Q: How does a binder grip a site where aromatic and other hydrophobic side chains lie among negatively charged glutamates? The target is a bacterial Activator of Hsp90 ATPase homologue 1/2-like C-terminal domain-containing protein, and the binder is a nanobody.

Target sequence: MQTIYHDLIINVSREKVFEAVSTPQGLNNWWTLHCKGKPGLNEKYNLYFGEGYDWFASLSKFDENEAIEFSMTDAMEEWLPTSFGFILKQENGDRTSVQFYHKNWNEVSQEFRIASYCWANLLRELKQYLEKGIITPFEDRN

Starting nanobody: EVQLVESGGGLVQAGGSLRLSCVASGIDVSNSLLAWYRQPPGNERDWVATIYGPFKLYADSVKGRFTVSRDNAKNTLYLQMNSLEPEDTATYYCWDYDNEIWGQGTLVTVSS

Folding the sequences together gives this model.
């Protein structure tokens, strides 16, 4: 089992970061085209990316403002055993330490490597959204 | 046997649009890591775009003008090319990373 990891600092409060990664409205600003769901342990999410990519996950971890994990329940074959999540720690001066992970990949495939690169780009877009209010249009996202 | 068949190439004026198709067999496009490459006359193949699940990547030279997509029901990969420039003239190929298979290519000519 292999895991993608990314660490970054986002210069806003962890409450704002948590809202952006946990709510449908937040997810739509940096990742999904359309999202349905609500924050809470075991809550089900619909993650829609258009054109036959109507994916589903459930929250397997939910500690408000501290941690959230999405476990895939309906997605493309390689993603089905995987989970991705965020661990947030408050830093001084309205700064949040963000630890991103995407775990349970079968191997370090080309798909794993591409996903890792794309996640890094999406997390940078999340940072720009939260710090500067910049929303990258869906068609331009990774 | 994995096969990729490109189509939709042709002659188009600068500033125009064109949509290329790549019909796949022997693989499931919805579960695949696929790309578009292009080979300008007398030059090497250059990467254009990659698609994997919700992830889409573009070369800097086409970002904002080209869009990669797919239709899972038709098992087809698309490249929508807008605001075409003469420098976009090339034979365009689709590529399957896992099987290392190219299509035959489709020629795009952009006239000034």
């Amino acid at each position: 089992m292999q895991t993608i990891y990314h660490d970054l600092i986002i210069n806003v409060s962890r409450e704002k970061v948590f809202e952006a990664v946990s709510t449908p409205q937040g997810l739509n600003n940096w990742w999904t085209l359309h999202c349905k769901g609500k924050p809470g342990l075991n809550e089900k999410y619909n993650l829609y990316f258009g054109e036959g990519y109507d994916w589903f996950a459930s929250l397997s971890k939910f500690d408000e403002n501290e941690a959230i994990e999405f476990s895939m329940t309906d997605a493309m074959e390689e993603w089905l055993p995987t989970s991705f999540g965020f661990i947030l720690k408050q830093e001084n001066g309205d700064r949040t330490s963000v630890q991103f992970y995407h775990k349970n990949w079968n191997e370090v495939s080309q798909e794993f490597r591409i996903a890792s690169y794309c996640w890094a780009n999406l997390l940078r877009e999340l940072k720009q959204y939260l710090e500067k209010g910049i929303i990258t249009p869906f068609e331009d996202r990774n | 046997e994995v096969q990729l068949v490109e189509s939709g190439g042709g002659l188009v004026q600068a500033g125009g649009s064109l949509r290329l198709s790549c019909v796949a067999s022997g693989i499931d496009v919805s579960n695949s890591l696929l790309a578009w490459y292009r080979q300008p006359p007398g030059n090497e193949r250059d990467w254009v775009a990659t698609i994997y699940g919700p992830f889409k990547l573009y070369a800097d030279s086409v970002k904002g003008r080209f869009t990669v997509s797919r239709d899972n029901a038709k098992n087809t990969l698309y490249l929508q090319m807008n605001s075409l420039e003469p420098e976009d003239t090339a034979t365009y190929y689709c590529w399957d990373y896992d099987n290392e298979i190219w299509g035959q290519g489709t020629l795009v000519t952009v006239s000034s």

A: It has to cover greasy surface while accommodating polar groups that would otherwise face water. Every structure and binding effect described here is computed, not measured. Each round edits the parent sequence, meaning the best design so far, and numbering runs sequentially along each chain, without an antibody scheme.

Q: Is F55K, in the binder's CDR2 loop, bad news for binding?

A: Yes, the prediction is far worse, so the parent sequence stays. Phe55 nestles against the target's Trp79, Ala115, Cys118, Trp119, Leu122 and Asn142. With lysine, the nanobody cannot be placed reliably, probably because burying a charge in this hydrophobic patch is costly.

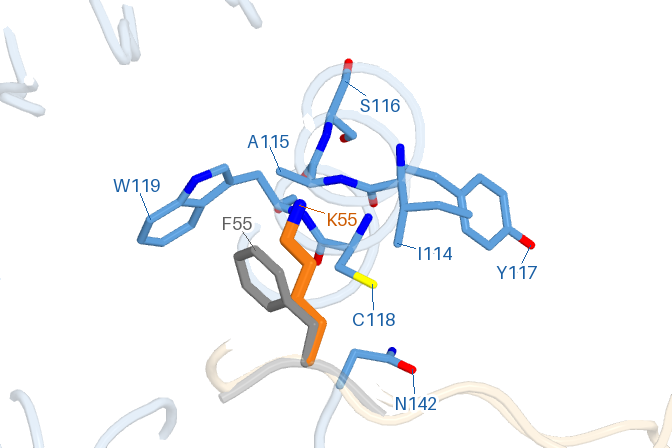
F55K overlaid on the parent sequence's pose, with the old side chain gray, the new one orange and target residues, including Ala115, Cys118 and Trp119, blue. These views use one predicted model apiece and draw its polar contacts as dashes; the discussion ignores those that don't recur across predictions.

Q: State whether Y97D, in CDR3, is favourable or unfavourable for binding.

A: The prediction is strongly favourable, and the edit enters the parent sequence. Tyr97 rests on target Gln110, which aspartate only grazes. Elsewhere, binder Tyr52 gains a hydrogen bond to target Trp79, while binder Arg70 loses one to target Tyr53. These contacts do not explain so large a gain.

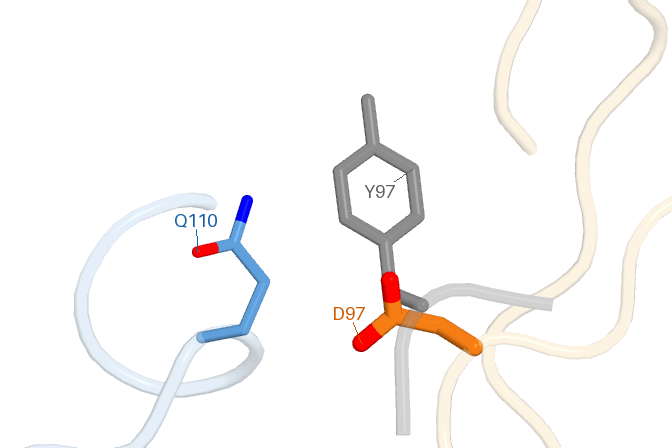
Y97D beside target Gln110.

Q: Does L33R, in CDR1, leave binding unchanged?

A: No, predicted binding drops sharply, and leucine stays. Leu33 lies against the target's Gln110, Glu111 and Ile114. Arginine keeps Gln110 and forms a salt bridge with Glu111, but gives up Ile114. The charge pair apparently cannot replace a compact hydrophobic fit against this helix.

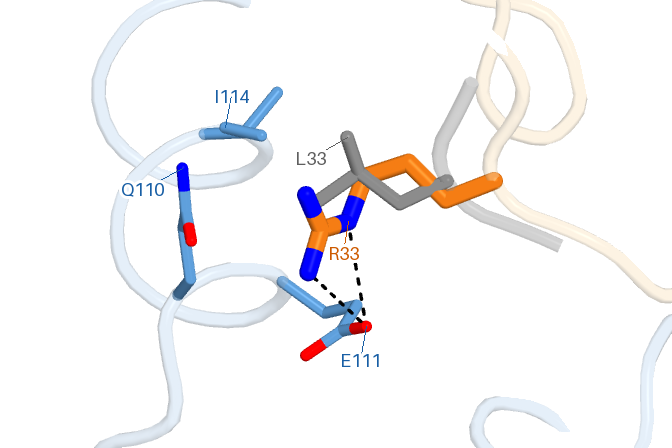
L33R with target Gln110, Glu111 and Ile114.

Q: Is F55E bad news for binding?

A: Yes, very bad in the prediction, so Phe55 remains. The ring's contacts around target Trp79, Cys118 and Trp119 give way to an uncertain binding arrangement. Both charges fail here, which suggests a need for nonpolar bulk.

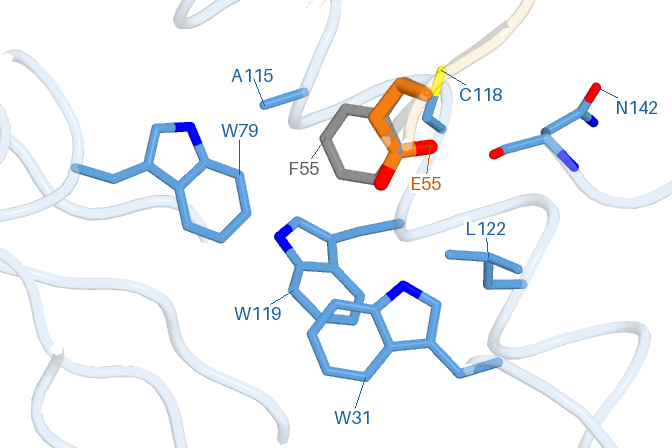
F55E overlaid on the parent sequence's pose, near target Trp79, Cys118, Trp119 and Leu122.

Q: Is S32Y, in CDR1, favourable or unfavourable?

A: Unfavourable, as modelled, and it is dropped. Serine and tyrosine alike only brush target Met76. The bulky ring finds no new partner, though the contacts leave the decline unexplained.

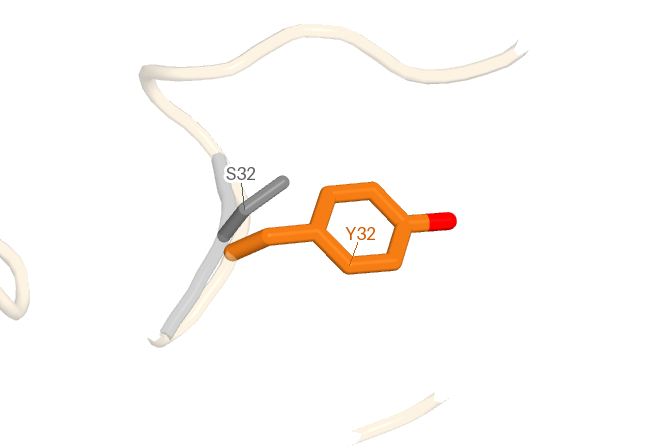
S32Y, with no target residue close enough to be drawn.

Q: Does Y52I, in CDR2, leave binding unchanged?

A: No, computed binding goes down, and tyrosine stays. Tyr52 touches the target's Met76, Glu111 and Ile114 and hydrogen-bonds to its Glu78 and Trp79. Isoleucine preserves the packing partners but neither bond. Losing the ring and its hydroxyl seems to outweigh a new salt bridge between binder Lys56 and target Glu51.

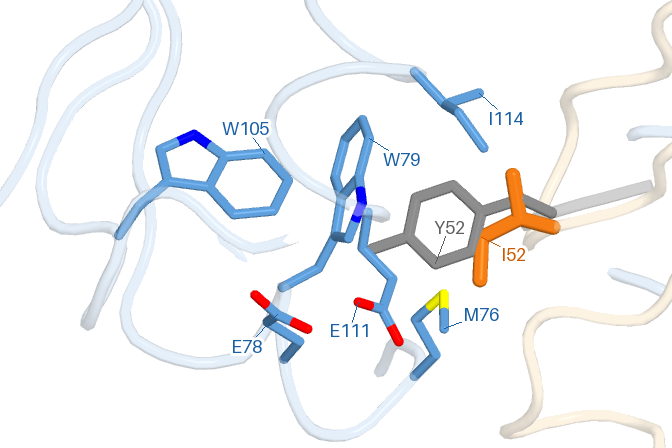
Y52I among target Met76, Glu78, Trp79, Glu111 and Ile114.

Q: Is S30Y, in CDR1, bad news for binding?

A: No, it is predicted to be good news, and the parent sequence takes it up. Like serine, Tyr30 contacts target Tyr53 and makes a backbone hydrogen bond to it, but it also reaches target Met76 and hydrogen-bonds to target Trp55. That reach plausibly helps. In the binder's framework, Arg70 gains hydrogen bonds to target Glu51 and Tyr53, and Asn72 to the Glu51 backbone, although binder Phe55 loses touch with target Trp119 and Leu122.

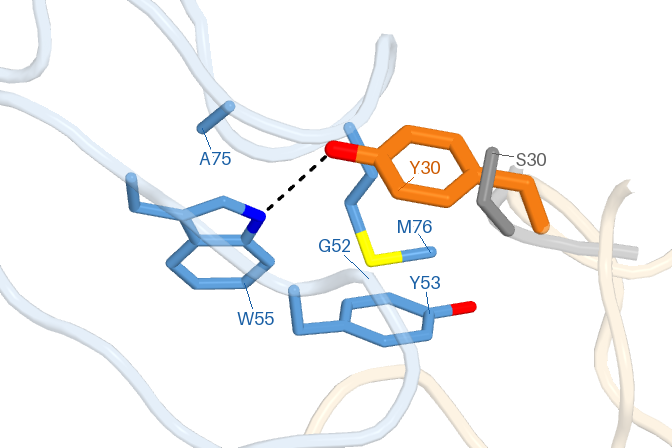
S30Y with target Tyr53, Trp55 and Met76.

Q: State whether the neighbouring edit, N31S, is favourable or unfavourable.

A: Very unfavourable by prediction, so Asn31 is kept. It lies against target Glu77 and hydrogen-bonds to that residue's backbone. Serine appears too short for this and merely skims target Met76. Binder Tyr30 also loses its hold on target Trp55 and Met76, and binder Arg70 its hydrogen bond to target Tyr53, so asparagine may help seat the surrounding region.

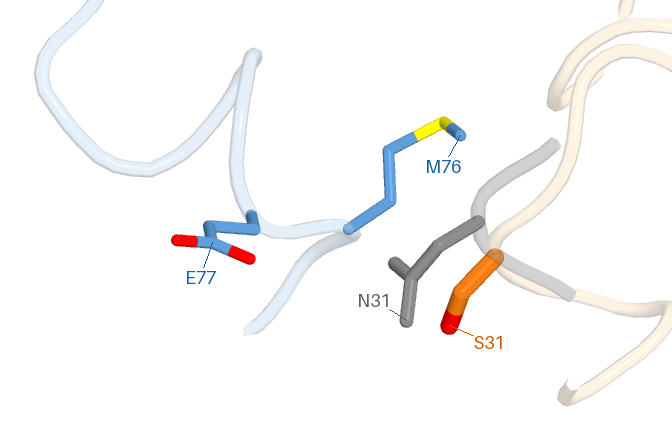
N31S beside target Met76 and Glu77.

Q: Does Y52E leave binding unchanged?

A: No, modelled binding falls steeply, and the parent sequence stands. Glutamate retains tyrosine's contacts with target Met76 and Glu111 and a hydrogen bond to Trp79, but loses Ile114 and the bond to Glu78. Besides removing the ring, it puts a negative charge near the target's glutamates, which probably repel it.

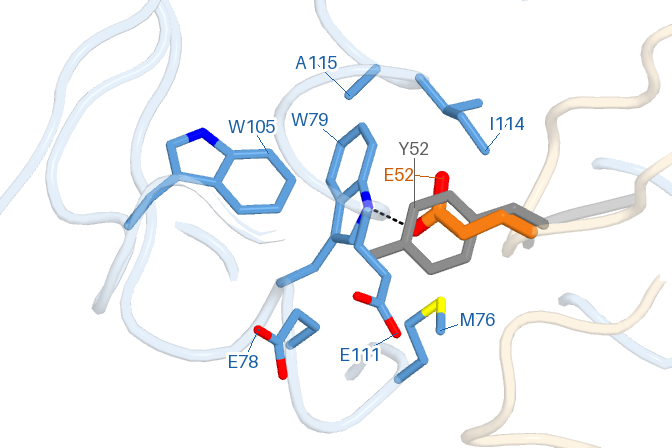
Y52E among target Met76, Glu78, Trp79 and Glu111.

Q: Is G53N, in CDR2, bad news for binding?

A: Yes, the prediction is worse, and glycine stays. Gly53 hardly meets target Tyr53 and Met76, whereas asparagine presses against target Trp55 and Met76. However, binder Tyr30 loses its backbone hydrogen bond to target Tyr53, and binder Asn72 its bond to target Glu51. The added side chain may nudge these partners apart.

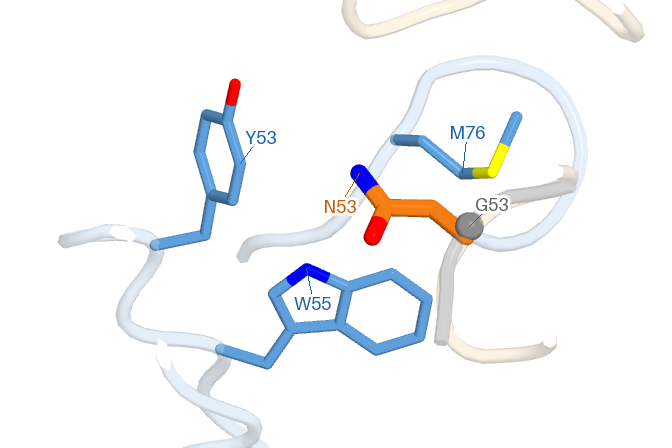
G53N with target Tyr53, Trp55 and Met76.

Q: Is P54I, also in CDR2, favourable or unfavourable?

A: Favourable, as computed, and it is carried forward. Proline touches the target's Phe49 and Trp55; isoleucine keeps both and extends to its Trp31, Tyr53 and Trp79. The branched hydrocarbon seems to fill this aromatic hollow better, even though binder Arg70 gives up a backbone hydrogen bond to target Glu51.

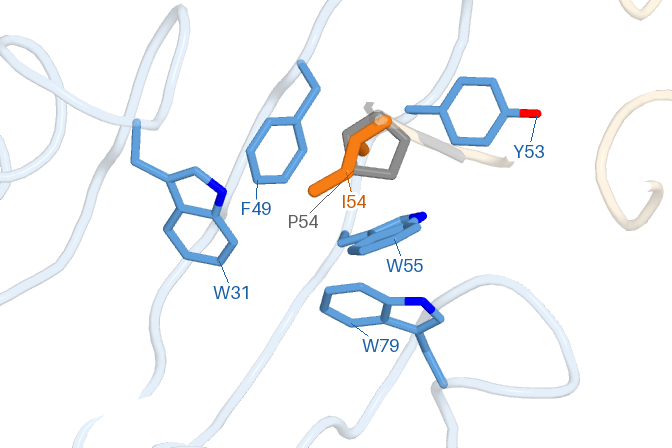
P54I among target Trp31, Phe49, Tyr53, Trp55 and Trp79.

Q: Does Y52W leave binding unchanged?

A: Yes, predicted binding is about the same, so the parent sequence keeps tyrosine. Tryptophan still meets target Met76 and Glu111 and spreads onto Glu78, Trp79 and Trp105, but lacks the hydrogen bond to Glu78. Binder Asp97 also slips off target Gln110. Broader packing may roughly offset these losses.

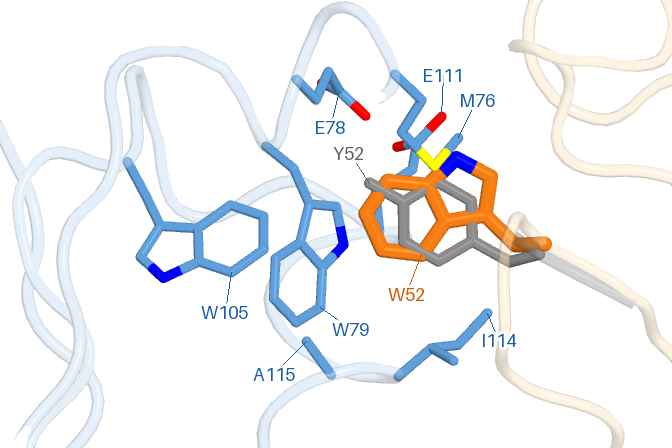
Y52W with target Met76, Glu78, Trp79, Trp105 and Glu111.

Q: Is Y30N bad news for binding?

A: Yes, expected binding is much weaker, and Tyr30 stays. Asparagine keeps the contacts with target Tyr53 and even adds a hydrogen bond there, but reaches neither Trp55 nor Met76 on the target. Binder Ile54 also loses target Trp79. An extra polar bond seems a poor exchange for the ring's span.

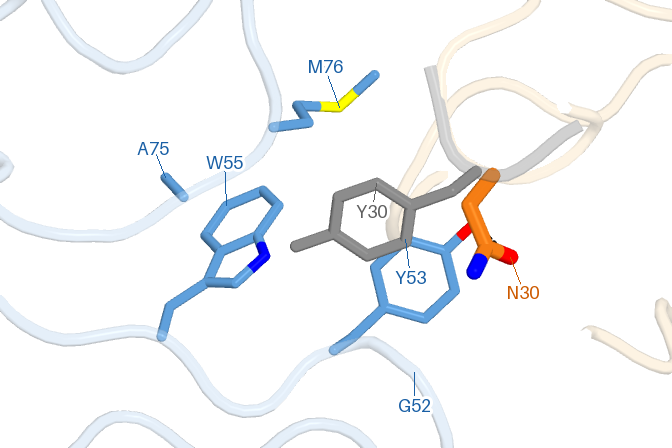
Y30N beside target Tyr53, Trp55 and Met76.

Q: State whether Y52N is favourable or unfavourable.

A: Strongly unfavourable in the prediction, and it is discarded. Tyr52 sits against target Met76 and Glu111 and hydrogen-bonds to target Glu78; with asparagine, no dependable placement of the nanobody emerges. Of the replacements tried here, only tryptophan holds level, which points to a need for a large aromatic ring.

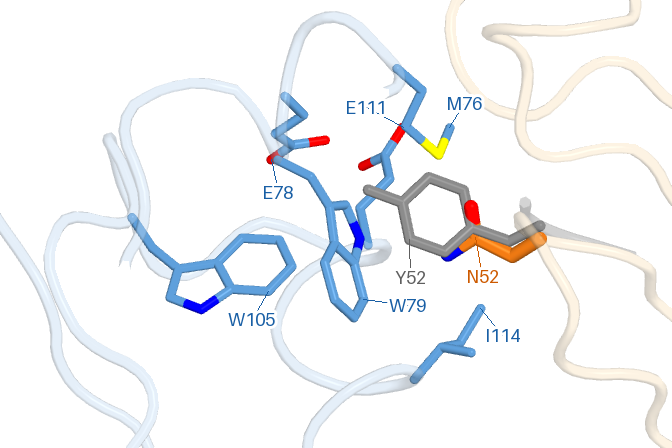
Y52N overlaid on the parent sequence's pose, near target Met76, Glu78, Trp79 and Glu111.

Q: Does Y30G leave binding unchanged?

A: No, predicted binding is far weaker, and tyrosine remains. Glycine loses tyrosine's contacts with target Tyr53 and Trp55 and scarcely reaches Met76. Binder Ile54 parts from target Trp79, and the salt bridges from binder Lys56 and Arg70 to target Glu51 disappear. The tyrosine may therefore steady the interface well beyond its own contacts.

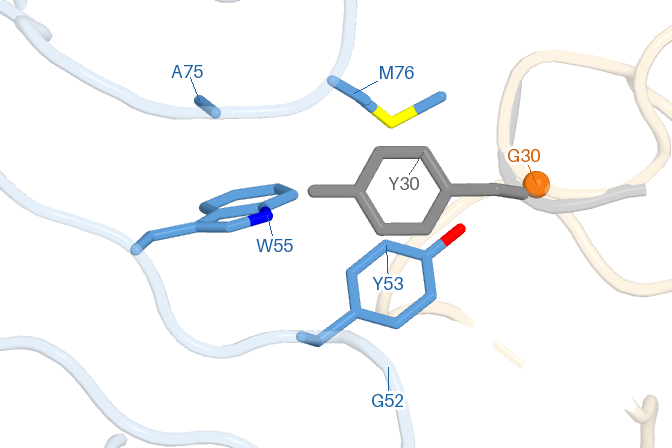
Y30G beside target Tyr53, Trp55 and Met76.

Q: Which design comes out best overall?

A: The one carrying Y97D, S30Y and P54I. It is predicted to bind far better than the start, with a confidently modelled interface.

Final nanobody: EVQLVESGGGLVQAGGSLRLSCVASGIDVYNSLLAWYRQPPGNERDWVATIYGIFKLYADSVKGRFTVSRDNAKNTLYLQMNSLEPEDTATYYCWDDDNEIWGQGTLVTVSS

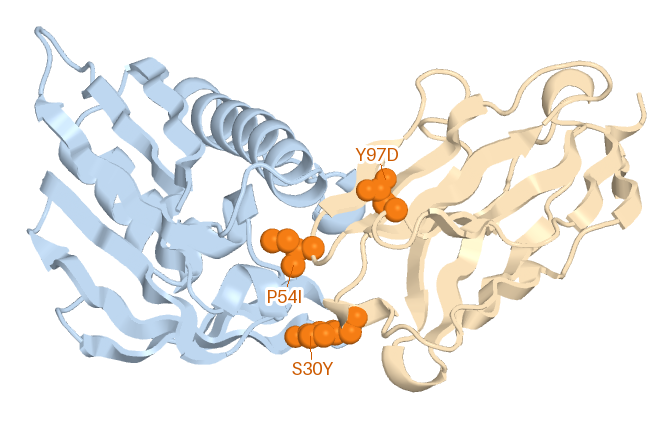
The final complex, with the target pale blue, the binder pale orange and the side chains from S30Y, P54I and Y97D as orange spheres.

Q: What does this target want from a binder?

A: The predictions favour a hydrophobic centre, with binder Ile54 among the target's aromatic rings, Phe55 against target Trp79 and Cys118, and Leu33 on target Ile114. Around it they favour large aromatics on the binder: tyrosine at 30, and tyrosine or tryptophan at 52. Polar contacts complete the interface, with binder Asn31 bonding to the backbone of target Glu77, and binder Lys56 and Arg70 pairing with target Glu51, though neither of those two is tested by an edit. Aspartate is preferred to tyrosine at binder position 97, for unclear reasons. The predictions argue against charges at binder positions 33, 52 and 55, smaller side chains at 30, 31 and 52, and added bulk at 32 and 53.